Designing a nanobody against a TonB C-terminal domain

How does a protein grip a site that is part exposed backbone and part oily surface? The backbone needs precisely placed hydrogen-bond partners, while the nonpolar side chains need a matching shape. Our target, a TonB C-terminal domain-containing protein from Acetobacteraceae, poses both problems, and our binder is a 126-residue nanobody. Every structure and outcome here is a computed prediction, not a laboratory measurement.

Target sequence: MNAFFAKRGYVVLGCVLISACSPSPQVSAAGAGFTKSERVSGPNPYYPFEALKNGESAKVMLKVDVDRSGHPHNCRVDHSSNVHFNASALQFCQKSEFKAATMNGAAVEDVGRDFPVNYSSD

Starting nanobody: QVQLVESGGGLVQPGGSLRLSCAASGSIFSVNYMGWYRQAPGKQRELVAHITSDGGTDYADSVKGRFTISRDNAKNTVYLQMNSLKPEDTAVYYCNEKKGDSRGNIVRLRDGAGSWGQGTQVTVSS

Backbone model:
Amino acid sequence: MNAFFAKRGYVVLGCVLISACSPSPQVSAAGAGFTKSERVSGPNPYYPFEALKNGESAKVMLKVDVDRSGHPHNCRVDHSSNVHFNASALQFCQKSEFKAATMNGAAVEDVGRDFPVNYSSD
Amino acid sequence: QVQLVESGGGLVQPGGSLRLSCAASGSIFSVNYMGWYRQAPGKQRELVAHITSDGGTDYADSVKGRFTISRDNAKNTVYLQMNSLKPEDTAVYYCNEKKGDSRGNIVRLRDGAGSWGQGTQVTVSS
């Protein structure tokens, strides 16, 4: 019993402090099993014509739900610096395919995944 | 860097048609946007039509329904079919590209360096 405590940094015989606060009780084991979904394919987003003509740019943050098969659902704008790009960003999200999220190697849904799309021209 | 050469301009009566050609020396059409621009005397150069890397097209309002942009990848050529021509279509026409540098969720387009040519004159005489 004492040899195992020594490996965990417990003090030796002259000090009987059992200071084994467990390794941080917070989230360490729960986070280790999850791998978020990742985009793997789909067409490139288009640059809107009037935005390109006028030299506009944007940062669009979407949210998307990715199912266990890697298909996106409910692509939606969370915030956008220029609404003229929202339709392009939504289409890009909707036409993307993902590697599904996993929990301990098993495919799971990834709800409300962040999906940023950034646009710039010269 | 792709070189672009415009041709097919000329003198035409109102209501007439012309087809402009933009011959490329060789390009990566999958990542490049191709556009037709025009410049009338005393006016700024304006974008008239473009064709995107995935084949989508779009037009300025002044030419919608009359002009059609297209491409032939085998010939590395972009066309502008201009129908129902009007005197206000008189200009020098140029083609040019935007180079795509897109990585996943980052969409970046850049002008082709030194890419404006001599253009091709279109004159619609009333």
């Amino acid at each position: 019993m004492n040899a195992f405590f020594a490996k965990r940094g417990y003090v030796v015989l002259g000090c009987v402090l059992i200071s084994a606060c467990s390794p941080s009780p917070q989230v360490s084991a729960a986070g280790a099993g999850f791998t978020k979904s990742e985009r793997v394919s789909g067409p490139n987003p288009y640059y809107p014509f009037e935005a390109l003509k006028n030299g506009e740019s944007a940062k669009v943050m979407l949210k998307v739900d990715v199912d266990r098969s890697g298909h996106p659902h409910n692509c939606r704008v969370d915030h956008s610096s220029n609404v003229h790009f929202n339709a392009s960003a939504l289409q890009f999200c909707q036409k993307s395919e993902f590697k599904a999220a996993t929990m301990n190697g098993a495919a799971v849904e990834d709800v409300g995944r962040d999906f940023p799309v950034n646009y710039s021209s010269d | 860097q792709v070189q672009l050469v415009e041709s097919g301009g000329g003198l035409v009566q109102p209501g007439g048609s012309l087809r402009l050609s933009c011959a490329a020396s060789g390009s990566i059409f999958s990542v490049n946007y191709m556009g037709w621009y025009r410049q009338a005397p005393g006016k700024q150069r304006e974008l008239v039509a473009h064709i995107t890397s995935d084949g989508g097209t779009d037009y300025a309002d002044s030419v919608k329904g009359r002009f059609t942009i297209s491409r032939d990848n085998a010939k590395n050529t972009v066309y502008l079919q201009m129908n129902s021509l009007k005197p206000e279509d008189t200009a020098v026409y140029y083609c040019n590209e935007k180079k795509g540098d897109s990585r996943g969720n980052i969409v970046r387009l850049r002008d082709g360096a030194g890419s404006w040519g001599q253009g091709t004159q279109v004159t619609v005489s009333s």

Numbering is sequential along each chain. At the start, the binder's third binding loop, CDR3, pairs backbone to backbone with the target's terminal strand: binder N105, V107 and L109 hydrogen-bond along target N118, S120 and D122. Binder L47, H50 and D58 gather around the helical target residue F49, and binder Y33, in CDR1, hydrogen-bonds to the backbone of target Y47. Each candidate is built on, and compared with, the best design so far, called the template.

1. Q: Is Y33F/D58W bad news for binding? A: Yes, the prediction is far worse, and the template stays. Phenylalanine lacks the hydroxyl that tyrosine offers the backbone of target Y47, and tryptophan adds bulk to CDR2 beside target F49. Either could hurt, but the candidate cannot be placed reliably on the target, so its contacts cannot settle the matter.

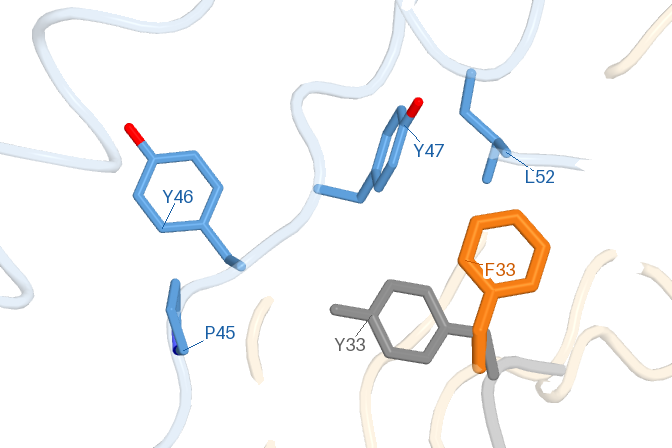
Y33F, laid onto the template's pose near target P45, Y46, Y47 and L52, with the old side chain gray, the new one orange and target residues blue. In every panel, a dashed line is a polar contact in that particular model; the text goes by what most predictions agree on, which may be fewer bonds.

2. Q: What outcome should we expect from S102A? A: Binding is likely impaired relative to the template. Serine at this CDR3 position has no lasting target contact, whereas alanine rests against target N44. That gain does not explain the decline; perhaps the loop prefers a polar residue here.

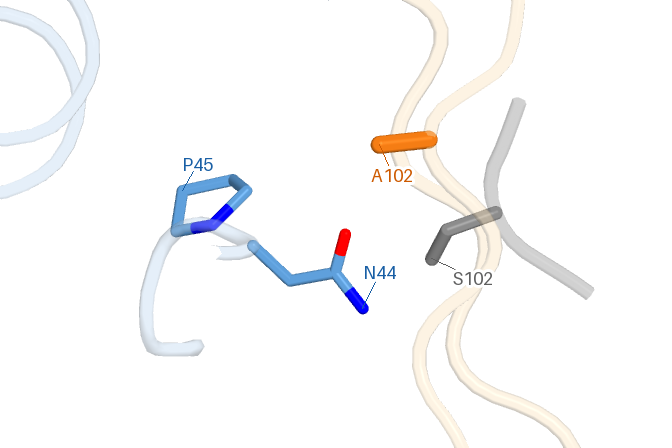
S102A beside target N44 and P45.

3. Q: Could you say whether S102N/V107L/D111S is a favourable change? A: Yes, it is predicted to be favourable, and it becomes the template. Leucine keeps valine's backbone bonds and its contacts with target P45 and Y119, and also reaches target Y46 and Y47. Binder N102 meets target N44, while position 111 still only grazes target D122. Fuller packing against the aromatic rings is a plausible cause, though the three substitutions are not separated.

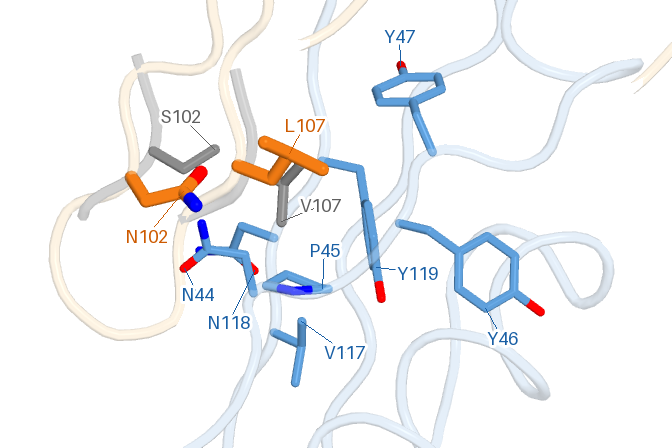
V107L and S102N with target N44 to Y47 and V117 to Y119.

4. Q: How would you characterise Y59F/N105D/L107I? A: Very unfavourable: modelled binding suffers greatly. Unlike asparagine, the charged D105 makes no hydrogen bonds to target P116 or N118 and no contact with target F92 or F115. Isoleucine, branched nearer the backbone, loses the target's tyrosines and the bond to target S120. Binder position 59 stays marginal. The whole pose shifts, so blame is hard to assign.

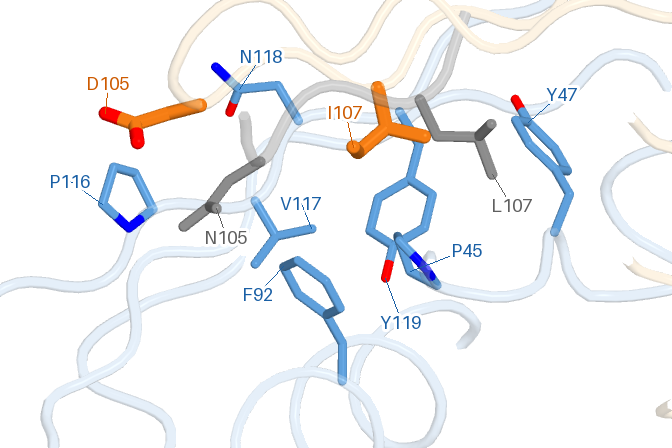
L107I and N105D with target P45, Y47, F92 and P116 to Y119.

5. Q: Does Y33D/Y59L/L109M improve complementarity? A: No, predicted binding worsens. The short aspartate gives up both the hydrogen bond and the packing of binder Y33 against target Y47. Methionine preserves the backbone pairing at 109 but loses leucine's contacts with target L52 and S121. Position 59 still only brushes target F49, making the other two substitutions likelier causes.

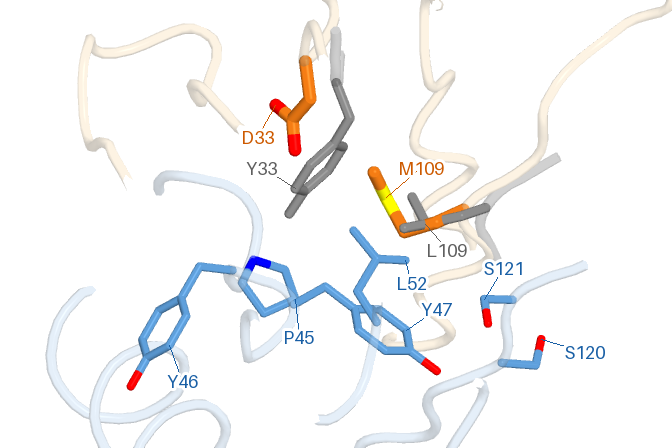
L109M and Y33D near target Y47, L52, S120 and S121.

6. Q: If N105M/L107E were the only difference from the template, would binding remain the same? A: No, it is predicted to fall steeply. Methionine lacks the amide that bonds to the backbone of target P116, and glutamate brings a charge where leucine lies among target proline and tyrosines. No trustworthy pose emerges, so these explanations rest on chemistry alone.

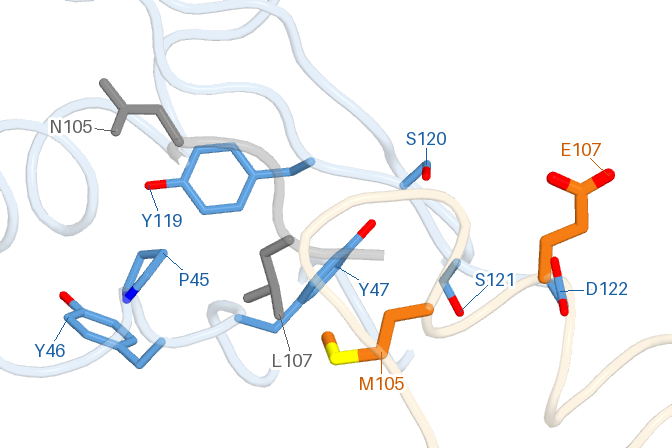
L107E and N105M, laid onto the template's pose, with target P45 to Y47 and Y119 to D122.

7. Q: Is I106R bad news for binding? A: No, the prediction is good news, and this candidate becomes the template. Isoleucine hardly reaches target N118, while arginine lies against it. Side chains alternate sides along a strand, so 106 should face away from its neighbours, where a long, polar-tipped residue may suit the target's amide. The gain comes although binder N105 stops packing against target P116, and binder L107 against target Y119.

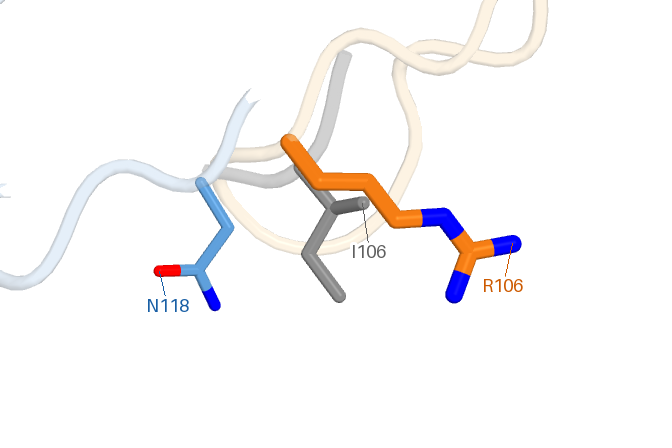
I106R beside target N118.

8. Q: What should we expect from K98G? A: Binding is likely to be severely impaired. This CDR3 lysine leans on target L52, and glycine has no side chain to replace it. Other contacts go too: binder Y33 loses its hydrogen bond, L107 loses target Y46, and L109 loses target S121. The spread suggests that lysine supports the loop's shape, or that glycine makes it too flexible.

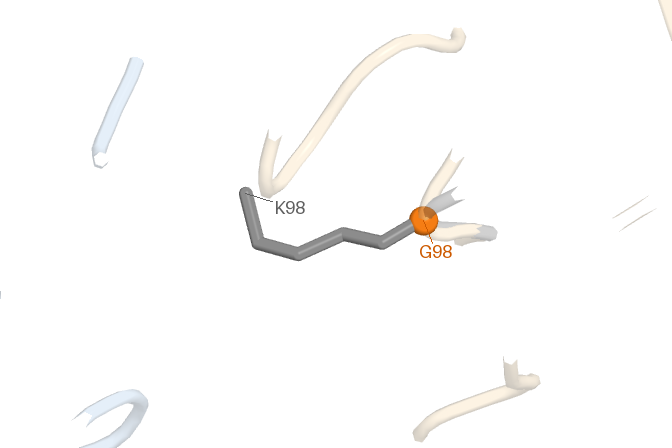
K98G, with the old binder laid onto the new pose and no target residue close enough to draw.

9. Q: Would you call G56I/Y59L favourable? A: It is predicted to be about neutral, and the template stays. Binder position 56 makes no steady contact as either residue, and 59 only skims target F49 before and after. Both CDR2 positions seem peripheral to the interface.

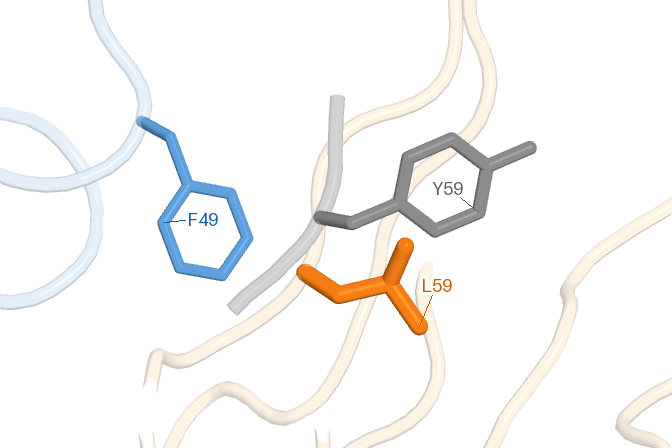
Y59L near target F49.

10. Q: How would you describe the effect of L107E/R110K? A: Strongly unfavourable: computed binding drops a long way. Glutamate keeps the backbone bonds and touches target P45 and Y119, but loses target Y46 and Y47. Lysine barely reaches target D122, against which arginine rests. Taking a carboxylate out of water into a nonpolar patch is probably costly, though the change at 110 may contribute.

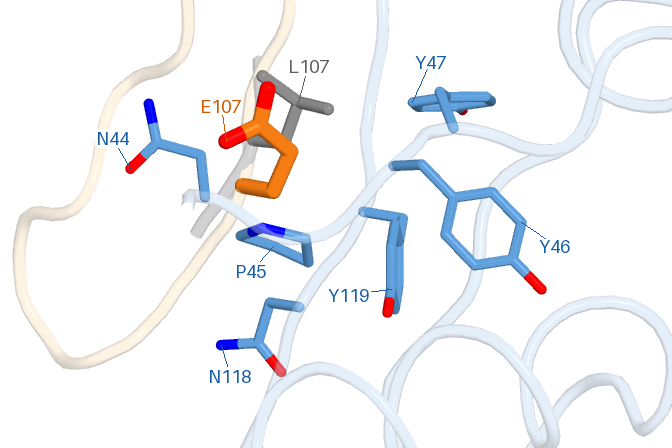
L107E with target N44 to Y47, N118 and Y119.

11. Q: Does Y33D/R108E give a better fit? A: No, modelled binding is far worse. Aspartate again gives up tyrosine's hold on target Y47. Position 108, reversed in charge, goes from grazing target S120 to lying against target N118. The pose shifts, creating a salt bridge between binder D54 and target K95 but costing contacts with target N44, F49 and F92. The new contacts apparently do not repay the losses.

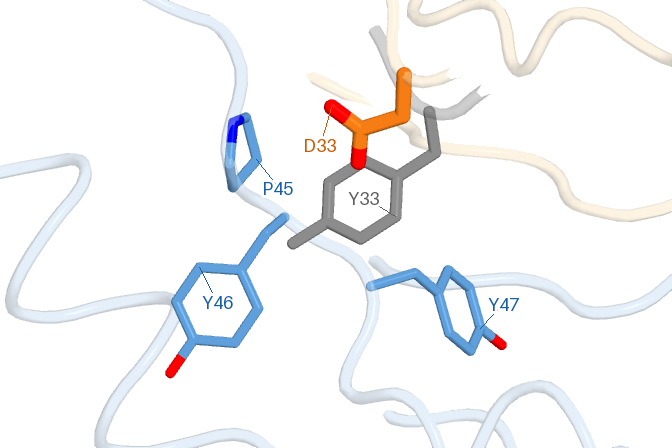
Y33D near target P45, Y46 and Y47, with the old binder laid onto the new pose.

12. Q: With R108Y as the only difference, would binding remain the same? A: Yes, it is expected to stay about the same, so arginine is kept. Where arginine only brushes target S120, tyrosine spreads over target S120, S121 and D122, and binder L107 regains target Y119. More contact does not always bring a better prediction.

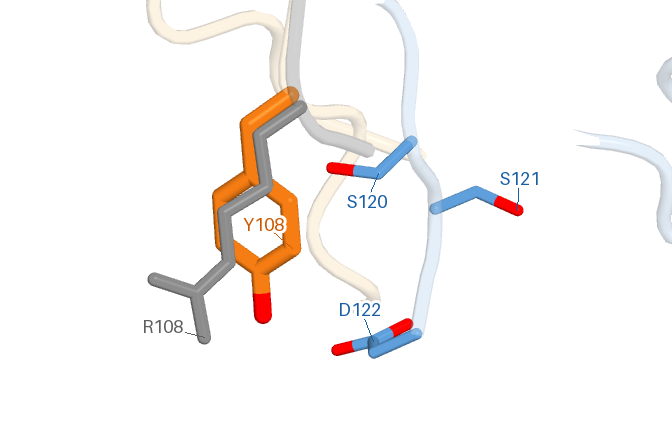
R108Y alongside target S120, S121 and D122.

13. Q: May I ask whether Y59L/G100A is bad news? A: No, predicted binding improves, and both substitutions enter the template. Position 59 still skims target F49 and position 100 still has no steady contact, although binder L107 recovers target Y119. The contacts explain little. Alanine may stiffen CDR3, which would fit the neutral result with Y59L in candidate 9, but neither substitution is tested alone.

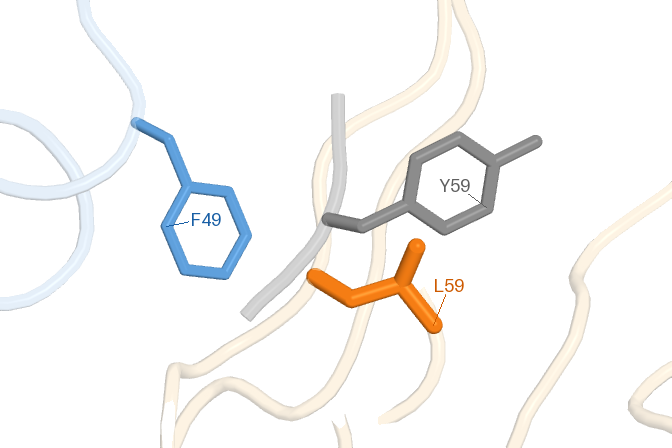
Y59L beside target F49.

14. Q: What outcome do you expect from Y33W? A: Binding is likely impaired. Tryptophan touches target L52 but gives up tyrosine's hydrogen bond and packing with target Y47, and binder L107 loses target Y119. This single substitution suggests that an aromatic ring is not enough: tyrosine's shape and hydroxyl appear to matter.

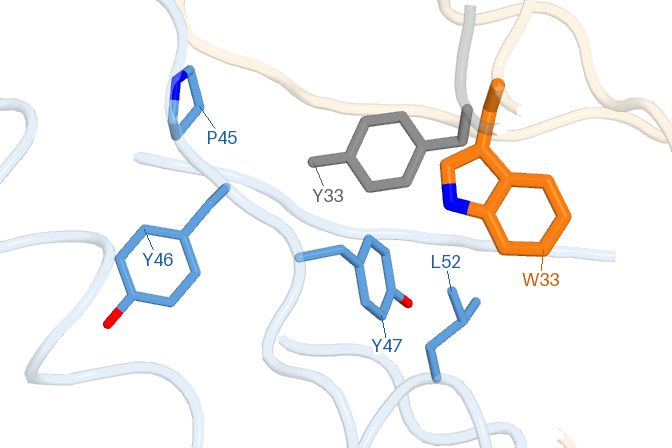
Y33W with target P45, Y46, Y47 and L52.

15. Q: Is T57A/L59Y/L107V a favourable change? A: No, it is predicted to be highly unfavourable. Valine keeps the backbone pairing but falls short of target Y46 and Y47, and binder R106 loses target N118. Position 57 has no steady contact either way, and 59 remains marginal. The result mirrors candidate 3 and supports a role for leucine's reach, without isolating it.

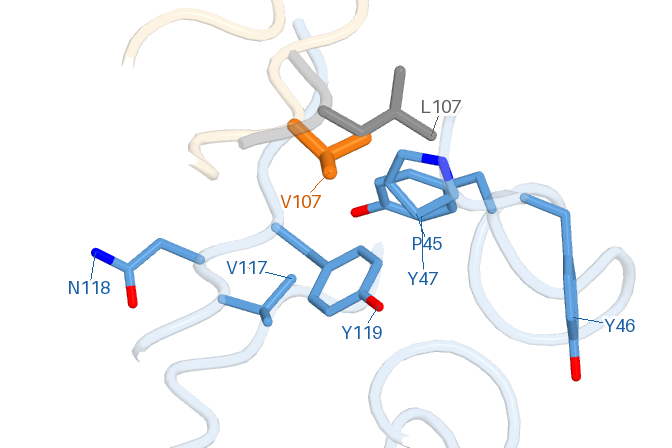
L107V with target P45 to Y47 and V117 to Y119.

16. Q: How would you characterise D101E/N102A/G114D? A: Unfavourable: predicted binding suffers. Alanine touches target N44 as asparagine does, and binder positions 101 and 114 have no steady contact before or after. The contacts leave the result unexplained, although alanine at 102 also fares worse in candidate 2.

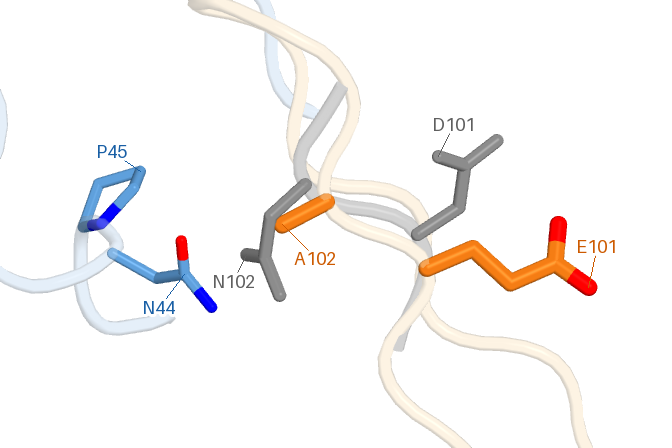
N102A and D101E near target N44 and P45.

The best design is candidate 13, which carries Y59L/G100A/S102N/I106R/V107L/D111S. It is predicted to bind far better than the starting nanobody, with a confidently modelled interface.

Final sequence: QVQLVESGGGLVQPGGSLRLSCAASGSIFSVNYMGWYRQAPGKQRELVAHITSDGGTDLADSVKGRFTISRDNAKNTVYLQMNSLKPEDTAVYYCNEKKADNRGNRLRLRSGAGSWGQGTQVTVSS

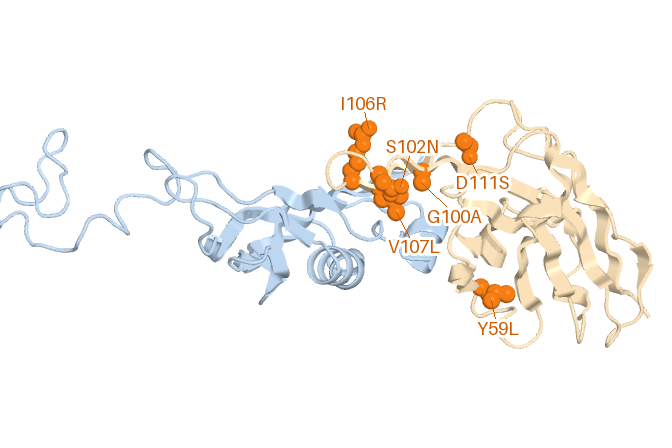
The final complex, with the target pale blue, the binder pale orange and side chains that differ from the start as orange spheres.

What, then, does this target want? The predictions favour a CDR3 that pairs with the backbone of target N118, S120 and D122 through binder positions 105, 107 and 109. Along that stretch they favour asparagine at 105 to bond to target P116, arginine at 106 against target N118, leucine at 107 to reach target Y46 and Y47, and leucine at 109 against target Y47 and L52. Of these, only the arginine is tested on its own.

Around that core, they favour tyrosine at binder position 33 for target Y47 and a polar residue at 102 near target N44, with binder L47, H50, D58 and A60 surrounding target F49. Lysine at 98 and alanine at 100 may help by shaping the loop. The predictions argue against replacing binder Y33, putting glycine at 98, placing acids at 105 or 107, or using valine or isoleucine at 107. Extra contacts at the rim, as at 108, need not improve predicted binding.